Researcher: The target is a carrier domain-containing protein from Actinomycetes: MSTAQDPATGPRARLAGLISAAMDGQLATAEILTARGTLTELGVNSLALLRLADTLEDEYGVEIDLADPAFYQESIDSLAARLVTG

The starting design is a 91-residue minibinder: SRERREFFREQLEDMADIQDFLEEVAEEGEVDDGDYEEMKEKFDAVQQSLQMYMQAEADDEPAQAFLQIMLNDLEELQEMFDEVERRMRSQ

Predicted complex (target, then binder):
């Protein structure tokens, strides 16, 4: 039995909402929350990656290199964890 | 690098402009020939810039991987251009 936090309220949920917005809602936040795989495996194209990178830099105060595989080839869970630990 | 980051951002912003234009044309069904030619020139410039960067930075494996993603998206934009051209010729 898992005692994990409600996925709708944690760092993963926040990231999923930002991803959904970057895709203009092509995937709902809930669909992204239940997804497995990398951003590109979910269908996030390079234009959505640009929008997401801009948003993440603003929200988290980080600097994102779009060509860095750590940005677009990692799972949503891994990306969320990195953004929280900074 | 900062130069790599700025290069990709510039190309992607041009691709976003082209996509917005082509989506508007697809929705409205009409296009000004001058606007169309301007966007086609922008598309060709992006394609050339990506190909030149790919050859110049062959040793930068992360950049090469991302370029493939951008080139795939550019192919989708080319298909949108082809559809618009078919409609223009079929008038």
């Amino acid at each position: 039995m898992s005692t994990a936090q409600d996925p709708a309220t944690g760092p993963r949920a926040r990231l999923a909402g930002l991803i959904s917005a970057a895709m203009d809602g092509q995937l709902a936040t809930a669909e992204i929350l239940t997804a497995r795989g990398t951003l590109t495996e979910l269908g996030v194209n390079s234009l959505a990656l640009l929008r997401l990178a801009d948003t993440l830099e603003d929200e988290y105060g980080v600097e994102i290199d779009l060509a860095d595989p750590a940005f677009y080839q990692e799972s949503i869970d891994s990306l969320a964890a990195r953004l929280v630990t900074g | 690098s900062r130069e790599r980051r700025e290069f990709f951002r510039e190309q992607l912003e041009d691709m976003a402009d082209i996509q917005d234009f082509l989506e508007e044309v697809a929705e409205e069904g009409e296009v000004d020939d001058g606007d169309y030619e301007e966007m086609k020139e922008k598309f060709d410039a992006v394609q050339q810039s990506l190909q030149m960067y790919m050859q110049a930075e062959a040793d930068d494996e992360p950049a090469q991987a991302f370029l493939q993603i951008m080139l795939n998206d550019l192919e989708e934009l080319q298909e949108m251009f082809d559809e618009v051209e078919r409609r223009m010729r079929s008038q």

What does the site look like?

Modeller: The structures and every effect on binding are model predictions, with no assay behind them. The binder's first helix lays Leu12 against the target's Ser46, Leu47 and Leu50, and Phe8 against its Ala67. Nearby, the binder's Arg4, Arg5 and Arg9 pair with an acidic patch made of the target's Asp54, Glu57, Glu63 and Asp65. The binder's third helix runs from the target's Pro69, past Tyr72, to Asn45 and Ser46.

Researcher: With that as the baseline, what does valine in place of the binder's Glu13 do?

Modeller: The candidate ranks about level. Both side chains only graze the target's Leu50, so the charge here seems to matter little.

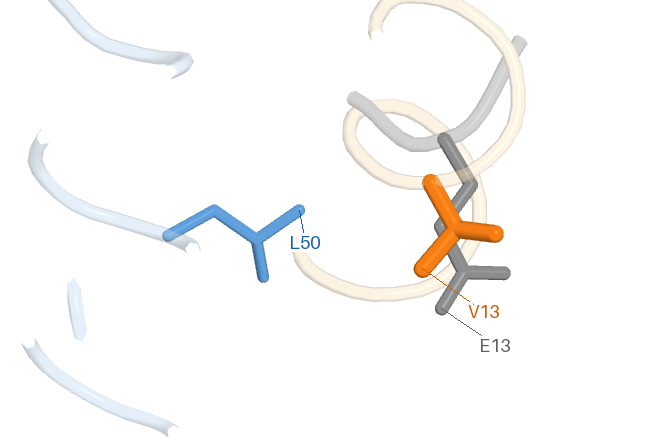
Valine replacing the binder's Glu13 near the target's Leu50, with the old side chain gray, the new one orange and target residues blue. Throughout, dashed lines are the polar contacts of just the one model drawn; some don't hold up in repeat predictions, and the text doesn't count them.

Researcher: And aspartate in place of the binder's Arg5, with histidine in place of Phe8?

Modeller: It ranks far lower, with no reliable pose. Arg5 pairs with the target's Glu57 and Glu63 and hydrogen-bonds to the Ile64 backbone, while Phe8 covers the target's Ala67. An acid facing acids could be repelled, and histidine is more polar than phenylalanine, so either swap may be responsible.

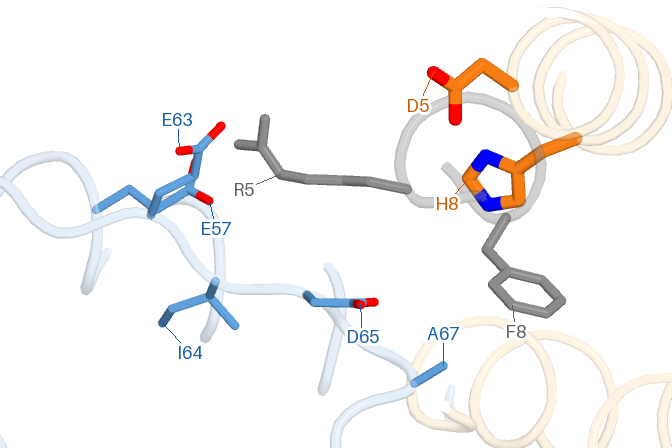
Binder swaps Arg5 to aspartate and Phe8 to histidine, overlaid on the earlier pose by the target's Glu57, Glu63 and Ala67.

Researcher: What about tyrosine in place of the binder's Arg4, glutamate in place of Ala63 and threonine in place of Ile69?

Modeller: That underperforms in silico, and its placement is uncertain. Tyrosine cannot keep Arg4's salt bridge to the target's Asp65. In the baseline, Ala63 brushes the target's Ala67 and Ile69 rests on its Ser46 and Tyr72, so several regions change at once.

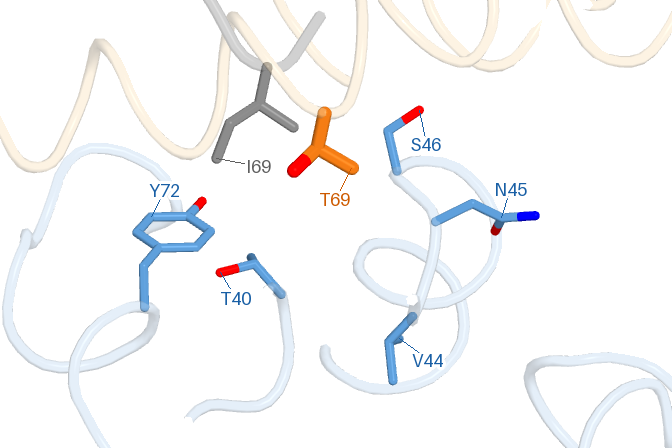
Threonine replacing the binder's Ile69, with the target's Thr40, Ser46 and Tyr72.

Researcher: Methionine in place of the binder's Pro62?

Modeller: The modelled interface deteriorates sharply, leaving no dependable pose. Proline sits against the target's Pro69, and a long, flexible side chain may fit that spot poorly.

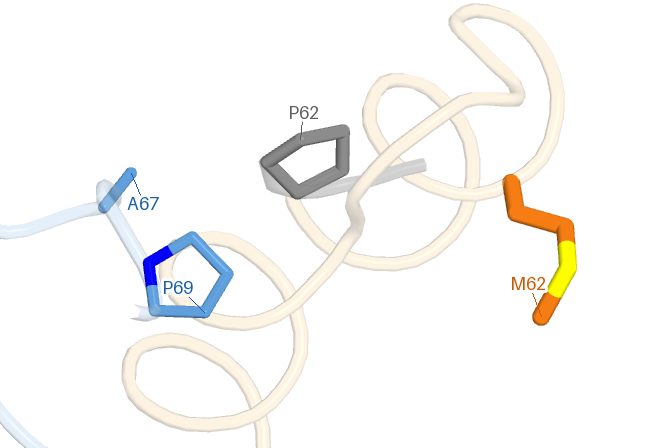
Methionine replacing the binder's Pro62, overlaid on the earlier pose beside the target's Ala67 and Pro69.

Researcher: How does leucine in place of the binder's Ala65 fare?

Modeller: It is predicted to bind much more weakly, and cannot be placed with confidence. Alanine just reaches the target's Tyr72, perhaps leaving too little room for leucine.

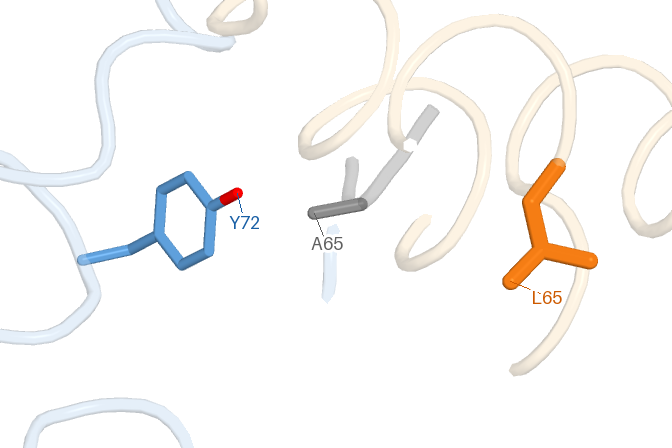
Leucine replacing the binder's Ala65, overlaid on the earlier pose near the target's Tyr72.

Researcher: Suppose the binder has leucine in place of Arg4, glutamate in place of Ala63 and valine in place of Ile69.

Modeller: This ranks far lower, without a trustworthy pose. The charge facing the target's Asp65 goes again, an acid arrives near its Ala67, and a shorter side chain is left to reach its Tyr72. Their effects cannot be separated.

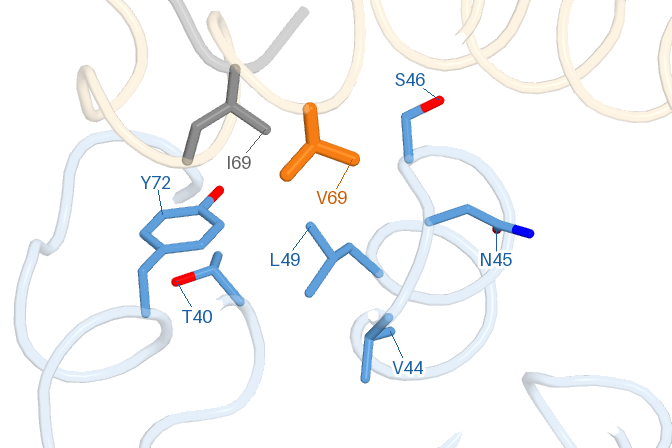
Valine replacing the binder's Ile69, with the target's Thr40, Ser46 and Tyr72.

Researcher: And asparagine in place of the binder's Arg4, methionine in place of Leu12 and arginine in place of Ala63?

Modeller: The combination is expected to reduce affinity greatly, and no clear pose emerges. Besides removing the salt bridge to the target's Asp65 and enlarging Ala63, it alters the leucine that nestles against the target's Leu47 and Leu50. Any of these could matter.

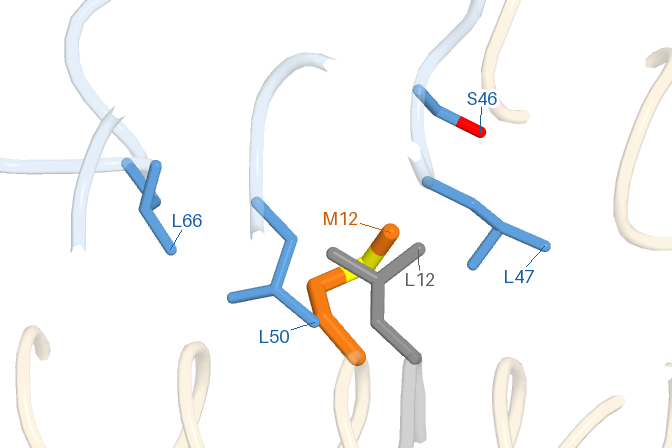
Methionine replacing the binder's Leu12, with the target's Ser46, Leu47 and Leu50.

Researcher: What happens with arginine in place of the binder's Glu13, glutamine in place of Ala16 and methionine in place of Phe66?

Modeller: The ranking hardly moves. Met66 keeps the ring's contacts with the target's Leu66, Ala67 and Tyr72 and adds Ser46 and Leu49. Gln16 hydrogen-bonds to the target's Arg51, while Arg13 only skims its Leu50. The binder's Arg9 leaves that leucine and bonds to the target's Ile64 backbone. The new contacts bring no net gain, so the baseline stays.

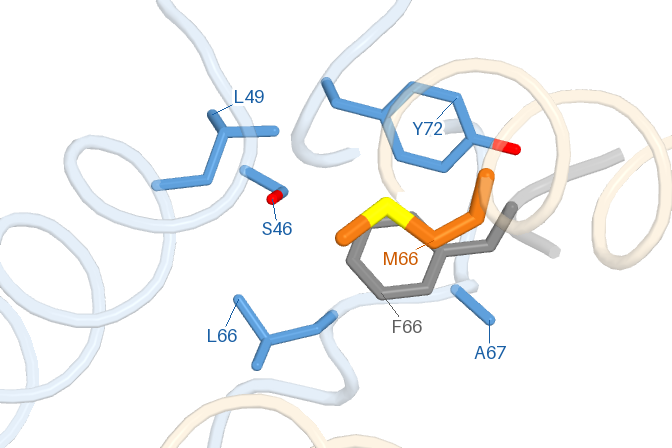
Methionine replacing the binder's Phe66, among the target's Leu49, Leu66, Ala67 and Tyr72.

Researcher: Aspartate in place of both Glu13 and Met15 in the binder?

Modeller: The modelled interface deteriorates. Light contacts with the target's Ser46, Leu47 and Leu50 disappear. Amid other shifts, the binder's Phe8 leaves the target's Ala67, and Arg9 loses the target's Glu57. Short acids may suit the border of a leucine patch poorly.

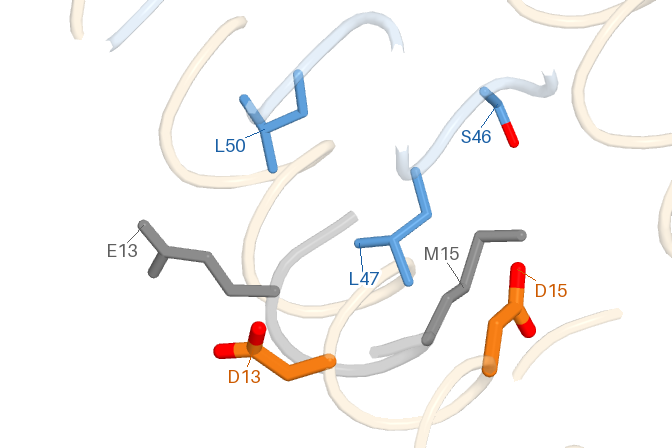
Aspartates replacing the binder's Glu13 and Met15, with the target's Ser46, Leu47 and Leu50.

Researcher: Then phenylalanine in place of the binder's Arg4, and lysine in place of Ala63?

Modeller: It underperforms badly in silico, with no convincing pose. A ring cannot form the salt bridge to the target's Asp65, and lysine may crowd its Ala67. So far these two positions have always changed together, so neither can be singled out.

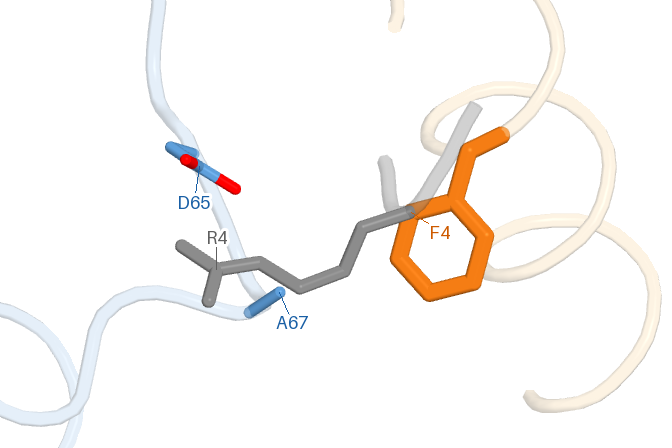
Phenylalanine replacing the binder's Arg4, near the target's Asp65 and Ala67.

Researcher: What about aspartate in place of the binder's Pro62?

Modeller: This candidate outperforms the baseline in silico and replaces it. Aspartate lies against the target's Pro69 just as proline does, so the contacts don't explain the gain. Given the methionine result, a compact side chain may be what fits here.

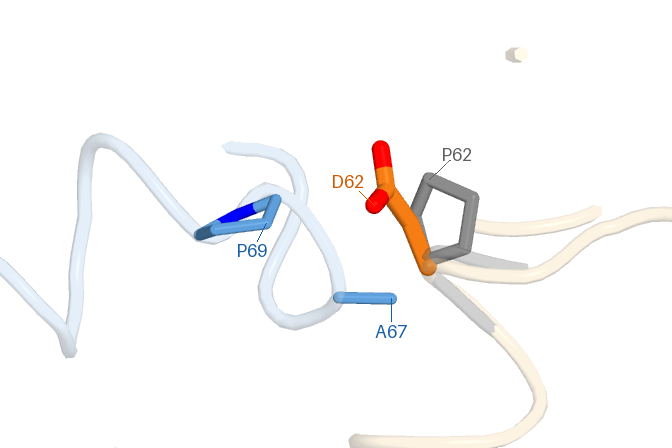
Aspartate replacing the binder's Pro62, beside the target's Ala67 and Pro69.

Researcher: On that baseline, leucine in place of the binder's Ile69 and serine in place of Asp73?

Modeller: Predicted binding is essentially unchanged, and neither swap is kept. Leucine holds on to the target's Tyr72 and exchanges Ser46 for Thr40. Serine preserves the hydrogen bonds to the target's Ser46 but stops packing against Asn45, which gains a hydrogen bond from the binder's Glu76.

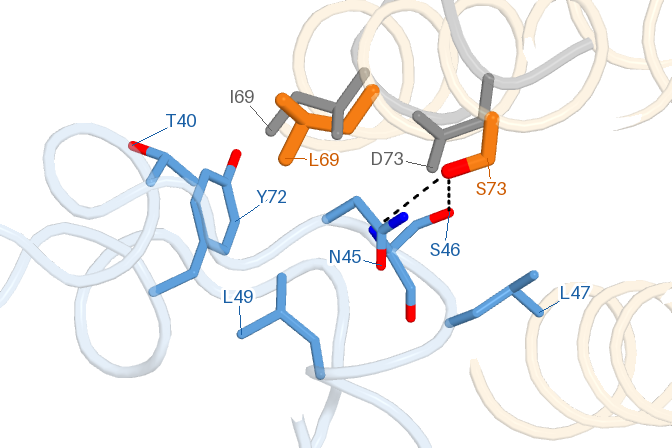
Binder swaps Ile69 to leucine and Asp73 to serine, with the target's Thr40, Asn45, Ser46 and Tyr72.

Researcher: Methionine in place of the binder's Phe8, with tyrosine in place of Leu12?

Modeller: Affinity is expected to fall steeply, and the pose becomes unreliable. Phe8 covers the target's Ala67, and Leu12 fits against its Ser46 and Leu50. Tyrosine may be too large there, though losing the ring at position 8 could also contribute.

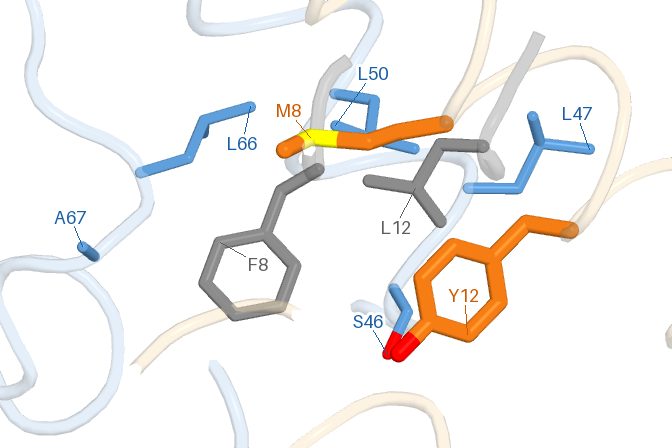
Binder swaps Phe8 to methionine and Leu12 to tyrosine, with the target's Ser46, Leu50 and Ala67.

Researcher: How about asparagine in place of the binder's Arg5, and arginine in place of Glu13?

Modeller: The modelled interface improves greatly, and both swaps enter the baseline. Position 5 gives up its salt bridge to the target's Glu57, but asparagine hydrogen-bonds to the backbone of the target's Leu66 as well as Ile64, and lies against Asp65. The binder's Arg9 now meets that leucine too. A short, neutral amide suits exposed loop backbone and avoids the repulsion aspartate might face. Arg13 still only grazes the target's Leu50, so asparagine is the likelier cause, though it is never seen alone.

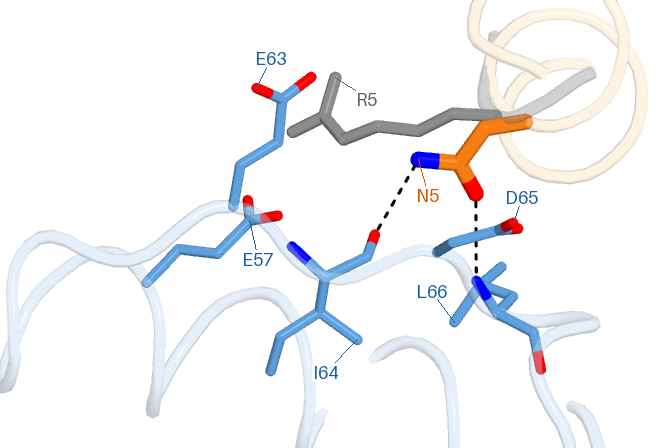
Asparagine replacing the binder's Arg5, with the target's Glu57, Ile64, Asp65 and Leu66.

Researcher: Valine in place of the binder's Ile69, with tyrosine in place of Asp73?

Modeller: It ranks much the same, so the baseline stands. Valine exchanges the target's Tyr72 for Thr40, and tyrosine gives up the hydrogen bonds to the target's Ser46 to lean on Leu47. The binder's Phe66 gains packing against the target's Leu49 and a backbone hydrogen bond to Tyr72. Gains and losses appear to cancel.

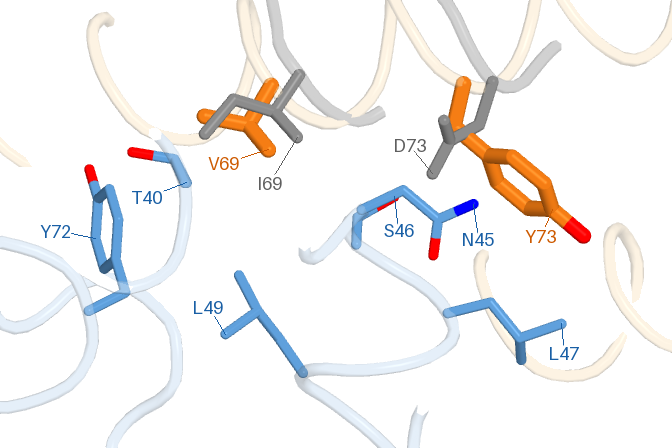
Binder swaps Ile69 to valine and Asp73 to tyrosine, with the target's Thr40, Ser46, Leu47 and Tyr72.

Researcher: And isoleucine in place of the binder's Arg4, alone?

Modeller: Binding is predicted to be weaker. The salt bridge to the target's Asp65 is gone, isoleucine scarcely reaches its Ala67, and the binder's Phe66 loses that alanine too. This isolates Arg4 and suggests that its charge and reach both help.

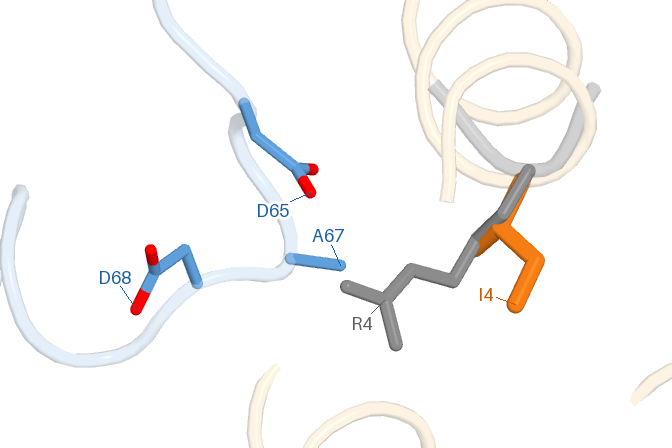
Isoleucine replacing the binder's Arg4, near the target's Asp65, Ala67 and Asp68.

Researcher: Arginine in place of both Phe8 and Ala16 in the binder?

Modeller: The candidate ranks lower. Arg8 takes over the target's Asp65 and Ala67, but the binder's Arg4 loses both, so the salt bridge merely changes hands. Arg16, replacing an alanine that brushes the target's Leu47, comes close to the target's Arg51, where like charges probably repel.

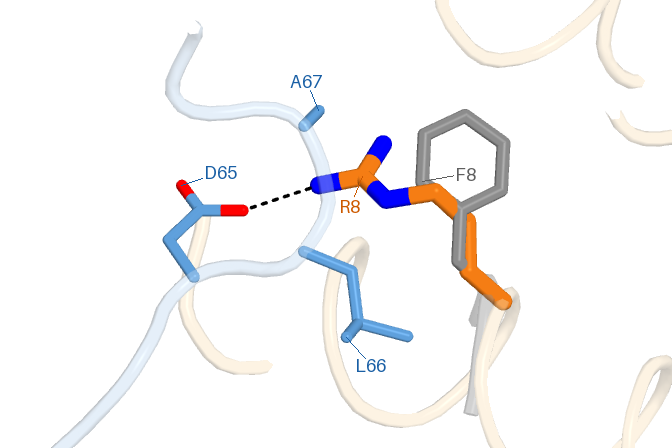
Arginine replacing the binder's Phe8, with the target's Asp65, Leu66 and Ala67.

Researcher: What of lysine in place of the binder's Asp14, leucine in place of Ile69 and glutamine in place of Asp73?

Modeller: Together they are expected to enhance affinity, and they become the baseline. The longer glutamine hydrogen-bonds to the target's Asn45, Ser46 and Leu47 backbone, and packs against Asn45 and Leu47. Leucine again moves from the target's Ser46 to Thr40 while keeping Tyr72. Position 14 has no lasting target contact either way. Glutamine offers a plausible explanation, but the credit belongs to the set.

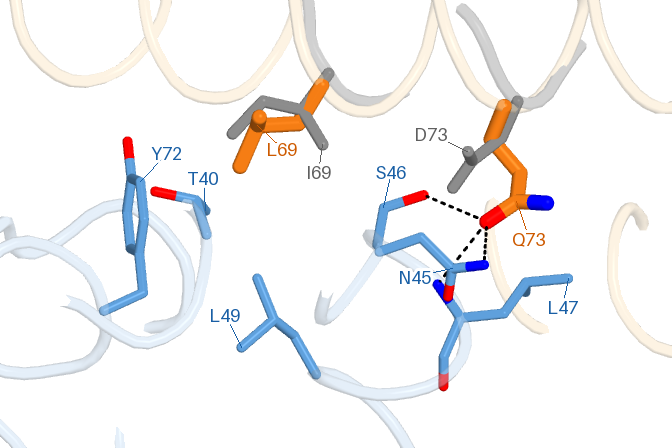
Binder swaps Ile69 to leucine and Asp73 to glutamine, with the target's Thr40, Asn45, Ser46, Leu47 and Tyr72.

Researcher: And leucine in place of the binder's Arg9, with aspartate in place of Gln73?

Modeller: That underperforms in silico. Leucine keeps the target's Leu66 but loses Leu50, the salt bridges to Asp54 and Glu57, and the bond to the Ile64 backbone. The binder's Arg13 picks up Asp54, apparently without making up the difference. Aspartate remains well hydrogen-bonded, but both it and the binder's Leu12 lack packing against the target's Leu47. Either swap may contribute.

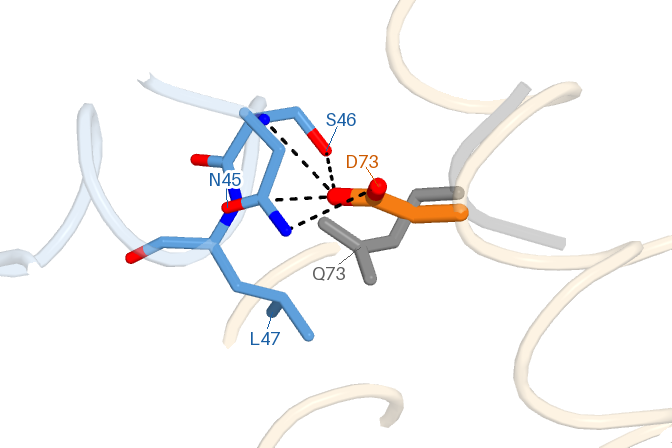
Aspartate replacing the binder's Gln73, with the target's Asn45, Ser46 and Leu47.

Researcher: Which design comes out best?

Modeller: The one carrying Asn5, Arg13, Lys14, Asp62, Leu69 and Gln73. It ranks far higher than the start, and its predicted interface is confident: SRERNEFFREQLRKMADIQDFLEEVAEEGEVDDGDYEEMKEKFDAVQQSLQMYMQAEADDEDAQAFLQLMLNQLEELQEMFDEVERRMRSQ

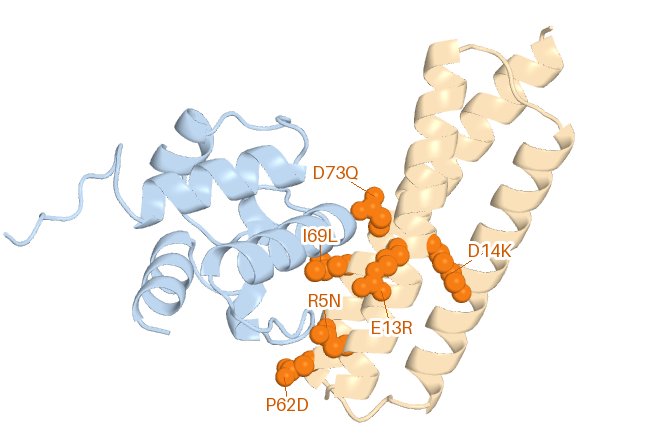
The final complex, with the target pale blue, the binder pale orange and side chains that differ from the start as orange spheres.

Researcher: So what does this target want from a binder?

Modeller: The predictions favor arginines at binder positions 4 and 9, facing the target's Asp65 and its Asp54 and Glu57, with a small neutral amide at 5 to meet the loop backbone. Beside these, the binder's Phe8, Leu12 and Phe66 cover the target's Ala67, leucines and Tyr72. Binder position 62 does best with aspartate, and 69 accepts several aliphatic residues. Position 73 is tolerant, though the best design uses glutamine to span the target's Asn45 to Leu47.

The clearest things to avoid in the binder are losing Arg4 and putting long hydrophobic side chains at 62 or 65. Combined swaps also caution against acids at 5 or 15, arginine at 16, enlarging Ala63, and replacing Phe8, Arg9 or Leu12.